The target was a WXG100 family type VII secretion target from Brachybacterium.

Target sequence: MKKGMVPEAVEQMAQQITEAAEQVQQAYTQAAQRVGEFDWTGEDRDRYVTEFESTVGQAVQQVVQQAGDFAERAGKNAAEQREASA

Starting nanobody, numbered sequentially along the chain: QVQLQESGGGLVQAGGSLRLSCAASGRFVLILIMGWYRQAPGKERELVATIRITGSAKYADSVRGRFTIARDNAKNTVYLQMNSLNPEDTAVYYCNASLDVNGTNPEYNYWGQGTQVTVSS

Computed backbone of the complex, before any changes:
């Protein structure tokens, strides 16, 4: 039947999204550490670090959370579909 | 959601040292700020120290020079090294984690259960 994705395939997609979200989180953490360690001169350090955190950090948090939420919902729907078919 | 587990509290003589630890766990969360607050009996909870994921730290005036905050981003763990302790440092110390860049939105702030620090004279 061509109606919808099979539960196993949905679970694989959800795991791939989960792994991608974790990779983004790790990449940002490494970038933030490098920004904090950089030898900014004088008064500009607080401004550049704050700008990086408020623009990039906040956006990455939202992306990671939304991708994780999507993957969790997809996995739950696949589990319910599997149970109904059993 | 973020779960916080403090450790390292206890009883210490004045002039002594303690090191607090707080490990954060949770999936799909980026913890932008971690910190320590304290509350003595009959007083309001007050900031002790915070540290951002970038390593930027802030301290209350009452602990500056005596306490040092650090974080290990790979372990999502924050530490508070407390030196030259005096009886006025006696309080319950709470770990805090924020997913908000400003640290002010209660929906994005998480708290530990607290660990008692008692400094005897």
């Amino acid at each position: 039947m061509k109606k919808g994705m099979v539960p196993e395939a949905v679970e694989q997609m959800a795991q791939q999204i989960t792994e991608a979200a974790e990779q983004v989180q790790q990449a940002y953490t490494q970038a933030a550490q490098r920004v904090g360690e950089f030898d900014w001169t004088g008064e500009d350090r607080d401004r550049y670090v704050t700008e990086f955190e408020s623009t990039v950090g906040q956006a990455v948090q939202q992306v990671v959370q939304q991708a994780g939420d999507f993957a969790e919902r997809a996995g739950k729907n696949a589990a319910e579909q599997r149970e109904a078919s059993a | 959601q973020v779960q916080l587990q403090e450790s390292g509290g206890g009883l210490v003589q004045a002039g002594g040292s303690l090191r607090l630890s707080c490990a954060a766990s949770g999936r799909f969360v980026l913890i932008l700020i971690m910190g320590w607050y304290r509350q003595a009996p009959g007083k309001e909870r007050e900031l002790v120290a915070t540290i951002r994921i970038t390593g930027s730290a802030k301290y209350a005036d009452s602990v500056r020079g005596r306490f040092t905050i650090a974080r290990d981003n790979a372990k999502n763990t924050v530490y508070l090294q407390m030196n030259s302790l005096n009886p006025e440092d006696t309080a319950v110390y709470y770990c805090n984690a924020s997913l908000d860049v400003n640290g002010t939105n209660p929906e994005y702030n998480y708290w530990g259960q607290g660990t008692q620090v008692t400094v005897s004279s």

All structures and effects on binding described here were computed from models of the complex, not measured.

The first mutant carried V101Y in the nanobody's CDR3. Val101 lay against the target's Glu53 and Ser54, and its backbone formed a hydrogen bond with target Gln58. V101Y was predicted to leave complex formation unaffected. Tyr101 kept the same partners and the same backbone bond, so the larger ring apparently found nothing more to grip in this setting. The starting design remained the running best.

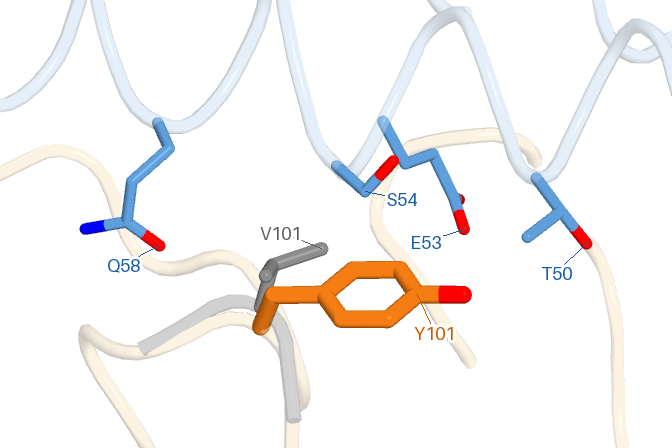
V101Y near target Thr50, Glu53, Ser54 and Gln58, with the old side chain in gray, the new one in orange and target residues in blue. Throughout, dashed lines are the polar contacts of just the one model drawn; the text counts only contacts that most of the models share.

The mutation D100S changed the neighboring CDR3 residue, an aspartate that only grazed target Gln58. Set against the running best, the mutant was expected to bind about the same. Ser100 brushed Gln58 just as lightly, which suggested that the negative charge at this peripheral position mattered little. The mutation was not kept.

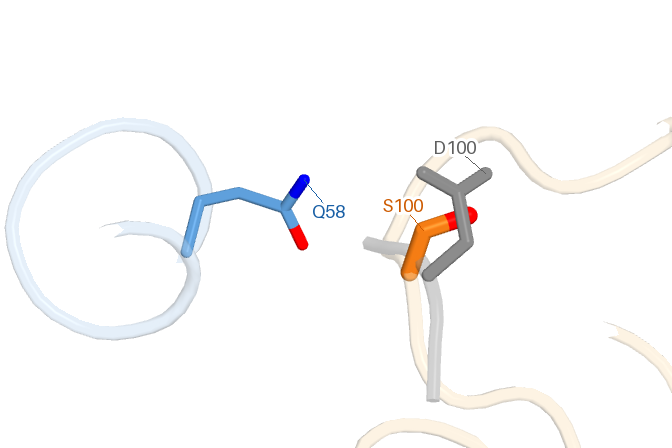
D100S beside target Gln58.

L30R+I53L altered two hydrophobic residues of the nanobody. Leu30, in CDR1, rested on the target's Tyr28, Val60 and Gln61 and made a backbone hydrogen bond to Gln61, while Ile53, in CDR2, rested on target Tyr28, Thr29 and Ala32. In short, the prediction was worse binding. The mutant could not be placed reliably on the target, so its contacts were unknown. Arginine would bring a charge to a largely nonpolar patch, and leucine branches differently from isoleucine; either could have spoiled the fit. Both were discarded.

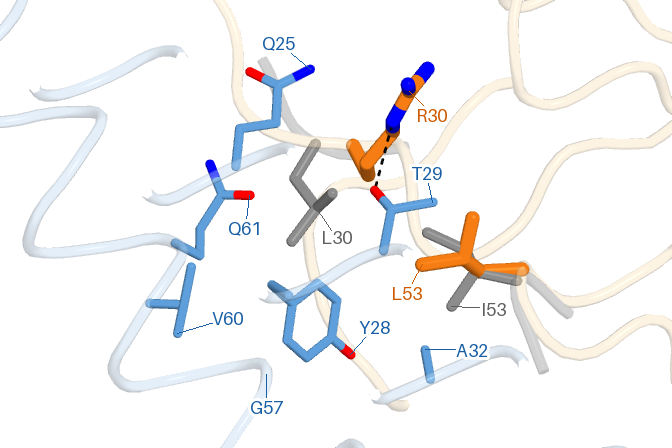
L30R+I53L among target Gln25, Tyr28, Thr29, Ala32, Gly57, Val60 and Gln61.

R52Y replaced a CDR2 arginine that lay along target Glu53 and formed a salt bridge with it. The modelled effect was to leave binding much as it was. Tyr52 still leaned on Glu53, though without the charge pair. Elsewhere, nanobody Leu32, Thr54 and Leu99 settled against target Gly57, Phe52 and Gln61, respectively, and Leu30 lost its backbone bond to Gln61. The salt bridge thus seemed dispensable, perhaps because the added packing made up for it. The running best did not change.

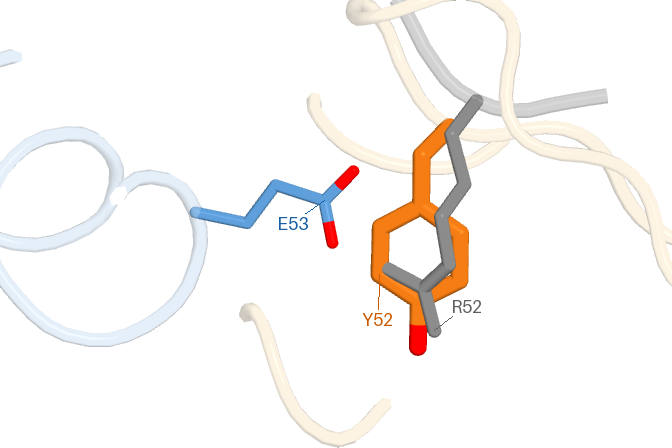
R52Y beside target Glu53.

L30H changed only the CDR1 leucine that sat on target Tyr28, Val60 and Gln61. For binding to the target, it was predicted to be detrimental. No dependable arrangement of the complex emerged. Because this mutation stood alone, it showed that position 30 was sensitive, probably because a flat, polar imidazole was a poor substitute for an aliphatic side chain against tyrosine and valine. Leu30 stayed.

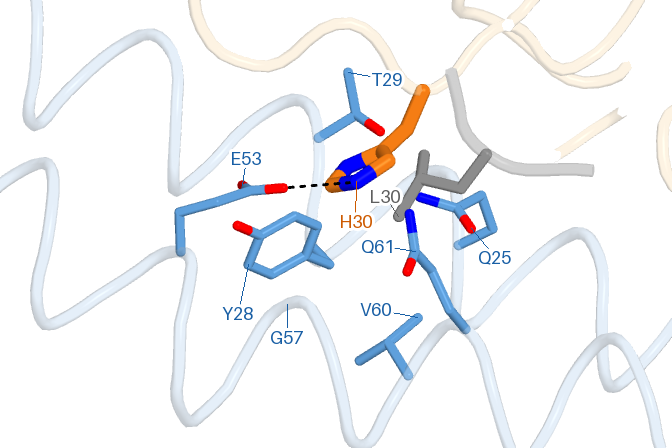
L30H with target Gln25, Tyr28, Thr29, Glu53, Gly57, Val60 and Gln61.

The next mutant was T54V, in CDR2. Thr54 touched the target's Ala32, Val49 and Glu53 and was hydrogen-bonded to Glu53. The models indicated little effect on complex formation. Val54 lost the hydrogen bond but kept those neighbors and added target Phe52, while nanobody Arg52 no longer packed against Glu53. Valine has nearly the shape of threonine, with a methyl group in place of the hydroxyl, and extra nonpolar contact may have offset the losses. It was not adopted.

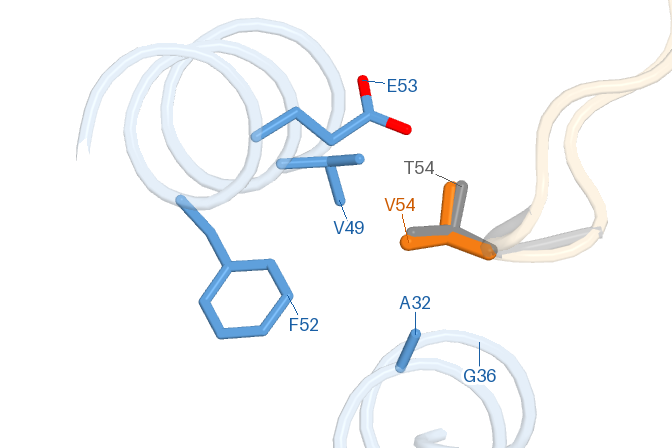
T54V among target Ala32, Gly36, Val49, Phe52 and Glu53.

L30K+L99T paired a change at the leucine on target Tyr28, Val60 and Gln61 with one at CDR3 Leu99, which only skimmed target Gln58 and Gln61. Compared with the running best, this mutant was predicted to bind more weakly. Its position on the target was too uncertain to define contacts. Lysine was the likelier cause, since arginine and histidine at position 30 had also accompanied setbacks, although Thr99 may have contributed. Neither mutation was retained.

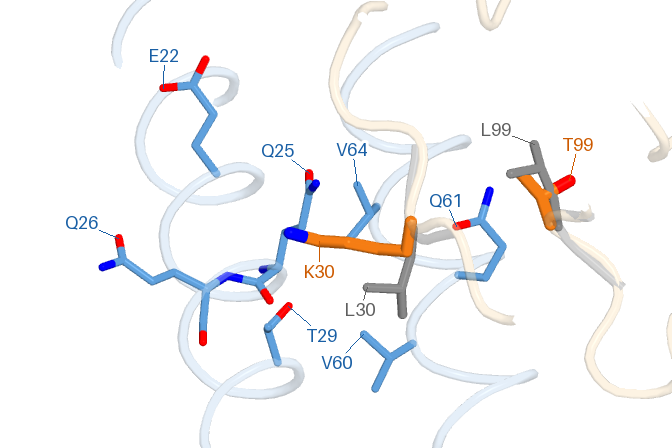
L30K+L99T, laid onto the earlier design's pose, with target Glu22, Gln25, Gln26, Thr29, Val60, Gln61 and Val64.

In L32P+R52K, the residues replaced were CDR1 Leu32, in faint contact with target Tyr28, Gly57 and Gln58, and Arg52, the salt-bridge partner of target Glu53. The computed verdict was worse binding. The models did not settle on a trustworthy complex. Lysine preserves the positive charge, whereas proline removes a backbone NH and restricts the chain, so a distorted CDR1 was a plausible explanation, though the two mutations were not tested separately. The starting design was still the running best.

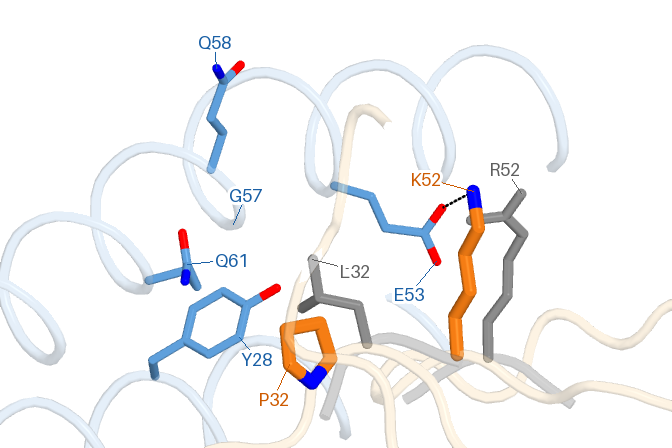
L32P+R52K near target Tyr28, Glu53, Gly57, Gln58 and Gln61.

F28A+R52S shortened two large nanobody side chains. Phe28, in CDR1, lay on the target's Thr18, Ala21 and Gly68, and Arg52 was paired with target Glu53. Together the mutations were predicted to strengthen binding. Ala28 made only light contact with target Thr18, Ala21, Glu22, Gln25 and Val64, and Ser52 formed a hydrogen bond to Glu53. Nanobody Leu32 now pressed on target Gly57 and Gln61, and Thr54 reached target Phe52, although Leu30 gave up its backbone bond to Gln61. Removing bulk may have let the loops settle better against the target's helices, but the gain could not be assigned to either mutation alone. This mutant became the running best.

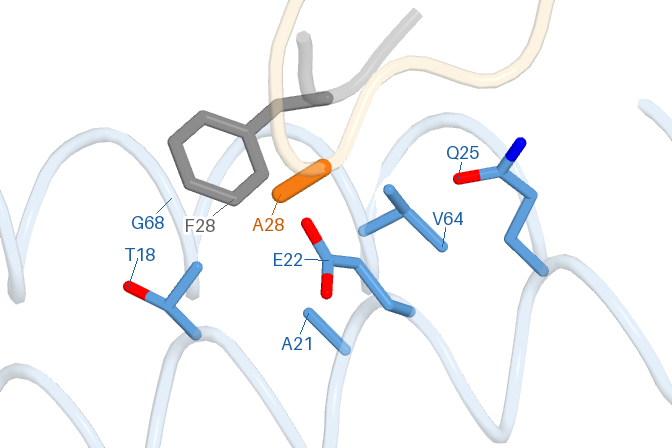
F28A with target Thr18, Ala21, Glu22, Gln25, Val64 and Gly68.

S52T+T54F was made on this new background, where Ser52 and Thr54 both hydrogen-bonded to target Glu53 and Thr54 also touched target Ala32, Val49 and Phe52. For binding, the pair was predicted to be strongly detrimental. No credible binding geometry was found. A phenyl ring may have been too large for the space around position 54, and the added methyl group at position 52 could have worsened the crowding. Both mutations were dropped.

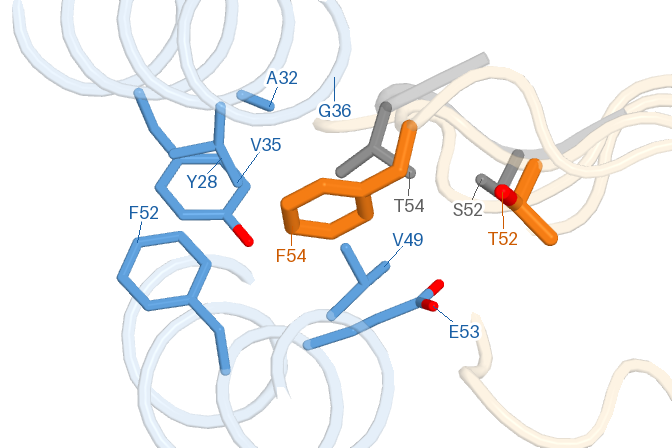
S52T+T54F among target Tyr28, Ala32, Val35, Gly36, Val49, Phe52 and Glu53.

V29S+T54N changed CDR1 Val29, whose backbone was hydrogen-bonded to target Gln25, along with Thr54 in its site between target Ala32, Val49, Phe52 and Glu53. The combination was expected to disfavor complex formation. Again the placement was too doubtful to yield contacts. Asparagine's polar amide might have suited the partly nonpolar site poorly, or the loss of valine might have loosened CDR1. The running best was unchanged.

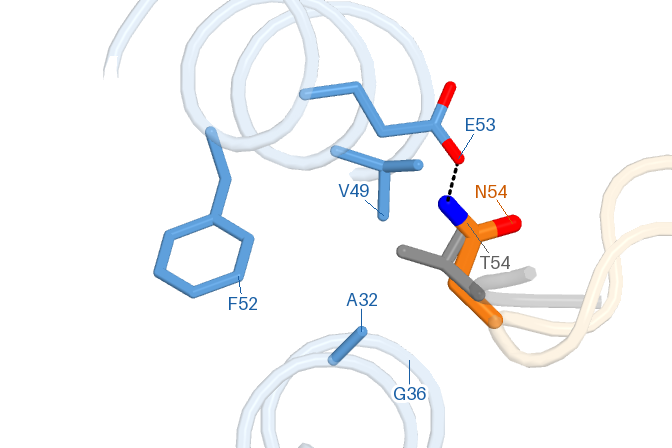
T54N with target Ala32, Gly36, Val49, Phe52 and Glu53.

T54F+D100L replaced the same threonine beside target Glu53, together with the CDR3 aspartate that lightly touched target Gln58. Relative to the running best, the mutant's predicted binding was weaker. It too lacked a well-defined position on the target. Phe54 had now appeared in two poorer mutants with different partner mutations, which pointed to its bulk as the problem without proving it. The pair was set aside.

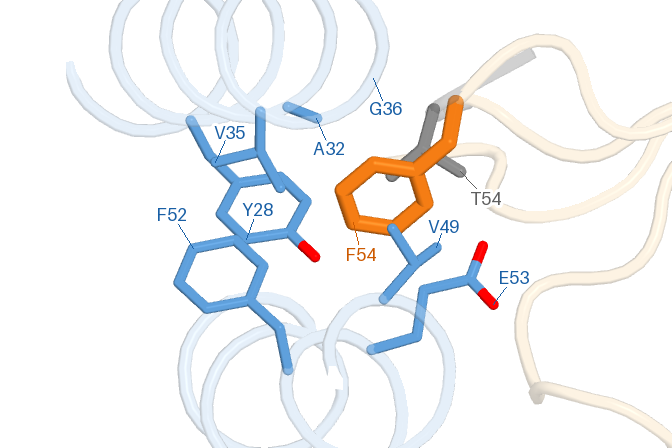
T54F with target Tyr28, Ala32, Val35, Gly36, Val49, Phe52 and Glu53.

T54A removed the hydroxyl and methyl groups from the threonine that contacted target Ala32, Val49, Phe52 and Glu53. Put briefly, the models pointed to better binding. Ala54 lay against Glu53, and the backbones of both Ala54 and nanobody Ile53 formed hydrogen bonds to that glutamate. Nanobody Gln1 and framework Asn73 gained hydrogen bonds to target Gln65 and Gln33, respectively, while Val101 lost some packing against target Gln58. The small side chain probably allowed the CDR2 backbone to approach Glu53. That reading also fitted the lack of gain from threonine-sized valine and the poorer mutants containing asparagine or phenylalanine. T54A joined F28A+R52S in the running best.

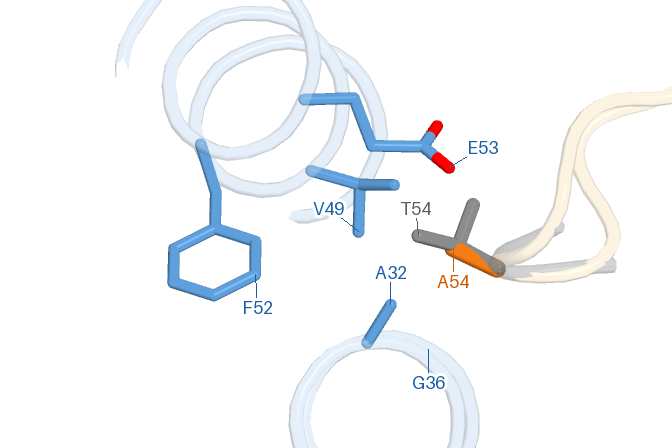
T54A among target Ala32, Gly36, Val49, Phe52 and Glu53.

L30A trimmed the CDR1 leucine, which still rested on target Tyr28, Val60 and Gln61. Its computed effect was to weaken binding greatly. Ala30 kept contact with Gln61 but reached neither Tyr28 nor Val60. Since alanine introduced no charge or polar group, the likely cause was the loss of hydrophobic packing itself. Position 30 appeared to need a side chain that was both nonpolar and large enough to cover the patch, and leucine was retained.

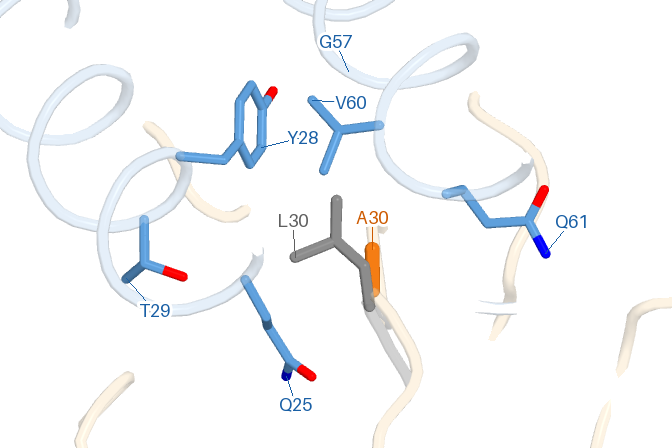
L30A with target Gln25, Tyr28, Thr29, Gly57, Val60 and Gln61.

V101Y was then tested on the running best, F28A+R52S+T54A. Here Val101 touched target Ser54 and kept its backbone bond to target Gln58, but no longer packed against Glu53. For binding to the target, the mutation was predicted to be beneficial. Tyr101 preserved those interactions and extended to Glu53. In the starting design valine had already reached Glu53, which may explain why the same mutation made no difference there: the longer side chain helped only once there was a gap to span. V101Y was carried forward into the running best.

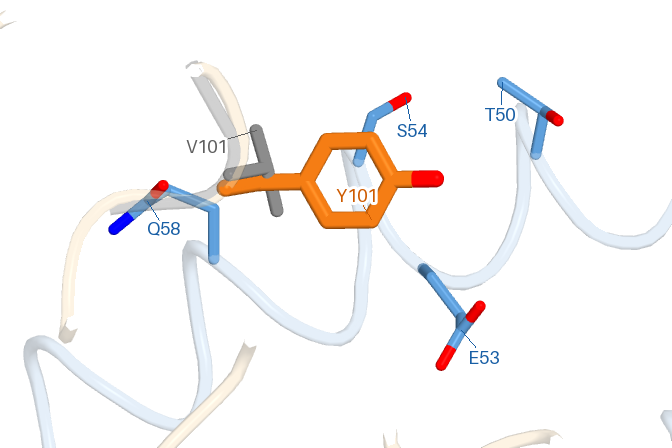
V101Y near target Thr50, Glu53, Ser54 and Gln58.

L30I+S56I changed the leucine on target Tyr28, Val60 and Gln61 and a CDR2 serine at the fringe of target Arg45, Val49 and Glu53. The pair was predicted to leave complex formation about the same. Ile30 kept leucine's partners and added target Gln25 and Val64, and Ile56 lay against target Asp46 and Val49. The tolerance of isoleucine was consistent with a need for aliphatic bulk at position 30, but the contacts did not explain why the added packing brought no gain. Neither mutation was kept.

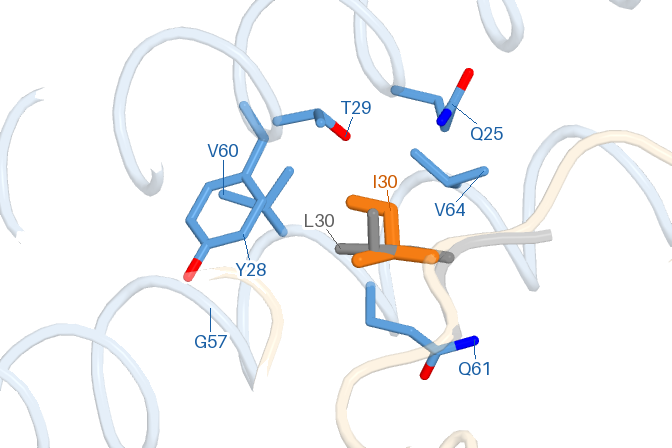
L30I with target Gln25, Tyr28, Thr29, Gly57, Val60, Gln61 and Val64.

The best design overall was F28A+R52S+T54A+V101Y. It was predicted to bind far better than the starting nanobody, although its interface was modelled with only moderate confidence.

Final sequence: QVQLQESGGGLVQAGGSLRLSCAASGRAVLILIMGWYRQAPGKERELVATISIAGSAKYADSVRGRFTIARDNAKNTVYLQMNSLNPEDTAVYYCNASLDYNGTNPEYNYWGQGTQVTVSS

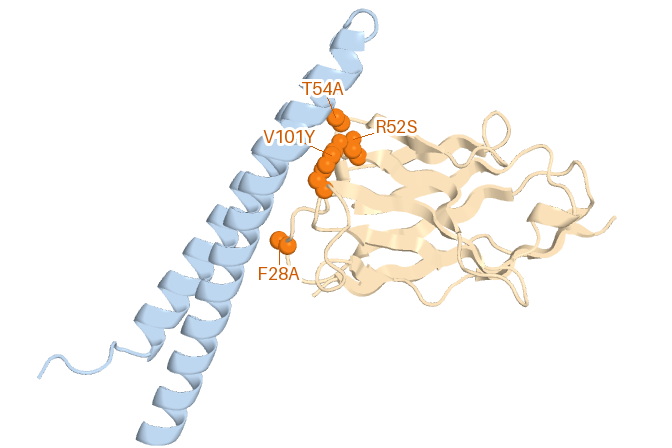
The whole final complex, with the target in pale blue, the nanobody in pale orange and the side chains that differ from the start as orange spheres.

Taken together, the predictions favored a binder that covered the nonpolar patch around target Tyr28 and Val60 with a leucine-sized aliphatic side chain at position 30. Nanobody Ile53 lay alongside, on target Tyr28, Thr29 and Ala32, and Leu32 covered target Gly57, Gln58 and Gln61. Around target Glu53, the models favored small CDR2 residues, with Ser52 offering a hydroxyl and Ala54 apparently making room for backbone hydrogen bonds. Tyrosine at position 101 helped once the other mutations were in place, and alanine sufficed at position 28, although it was tested only alongside Ser52.

Polar contacts completed the modelled interface. The backbone of nanobody Val29 bonded to target Gln25, and those of Leu99 and Tyr101 to target Gln58. Nanobody Asn73 bonded to target Gln33, while Arg27, initially paired with target Glu22, ended in salt bridges with Asp69 and Glu72. The predictions argued most clearly against a small or polar side chain at position 30. With less certainty, because these came only in paired mutations, they also argued against a positive charge there, residues larger than threonine at position 54, and proline at position 32.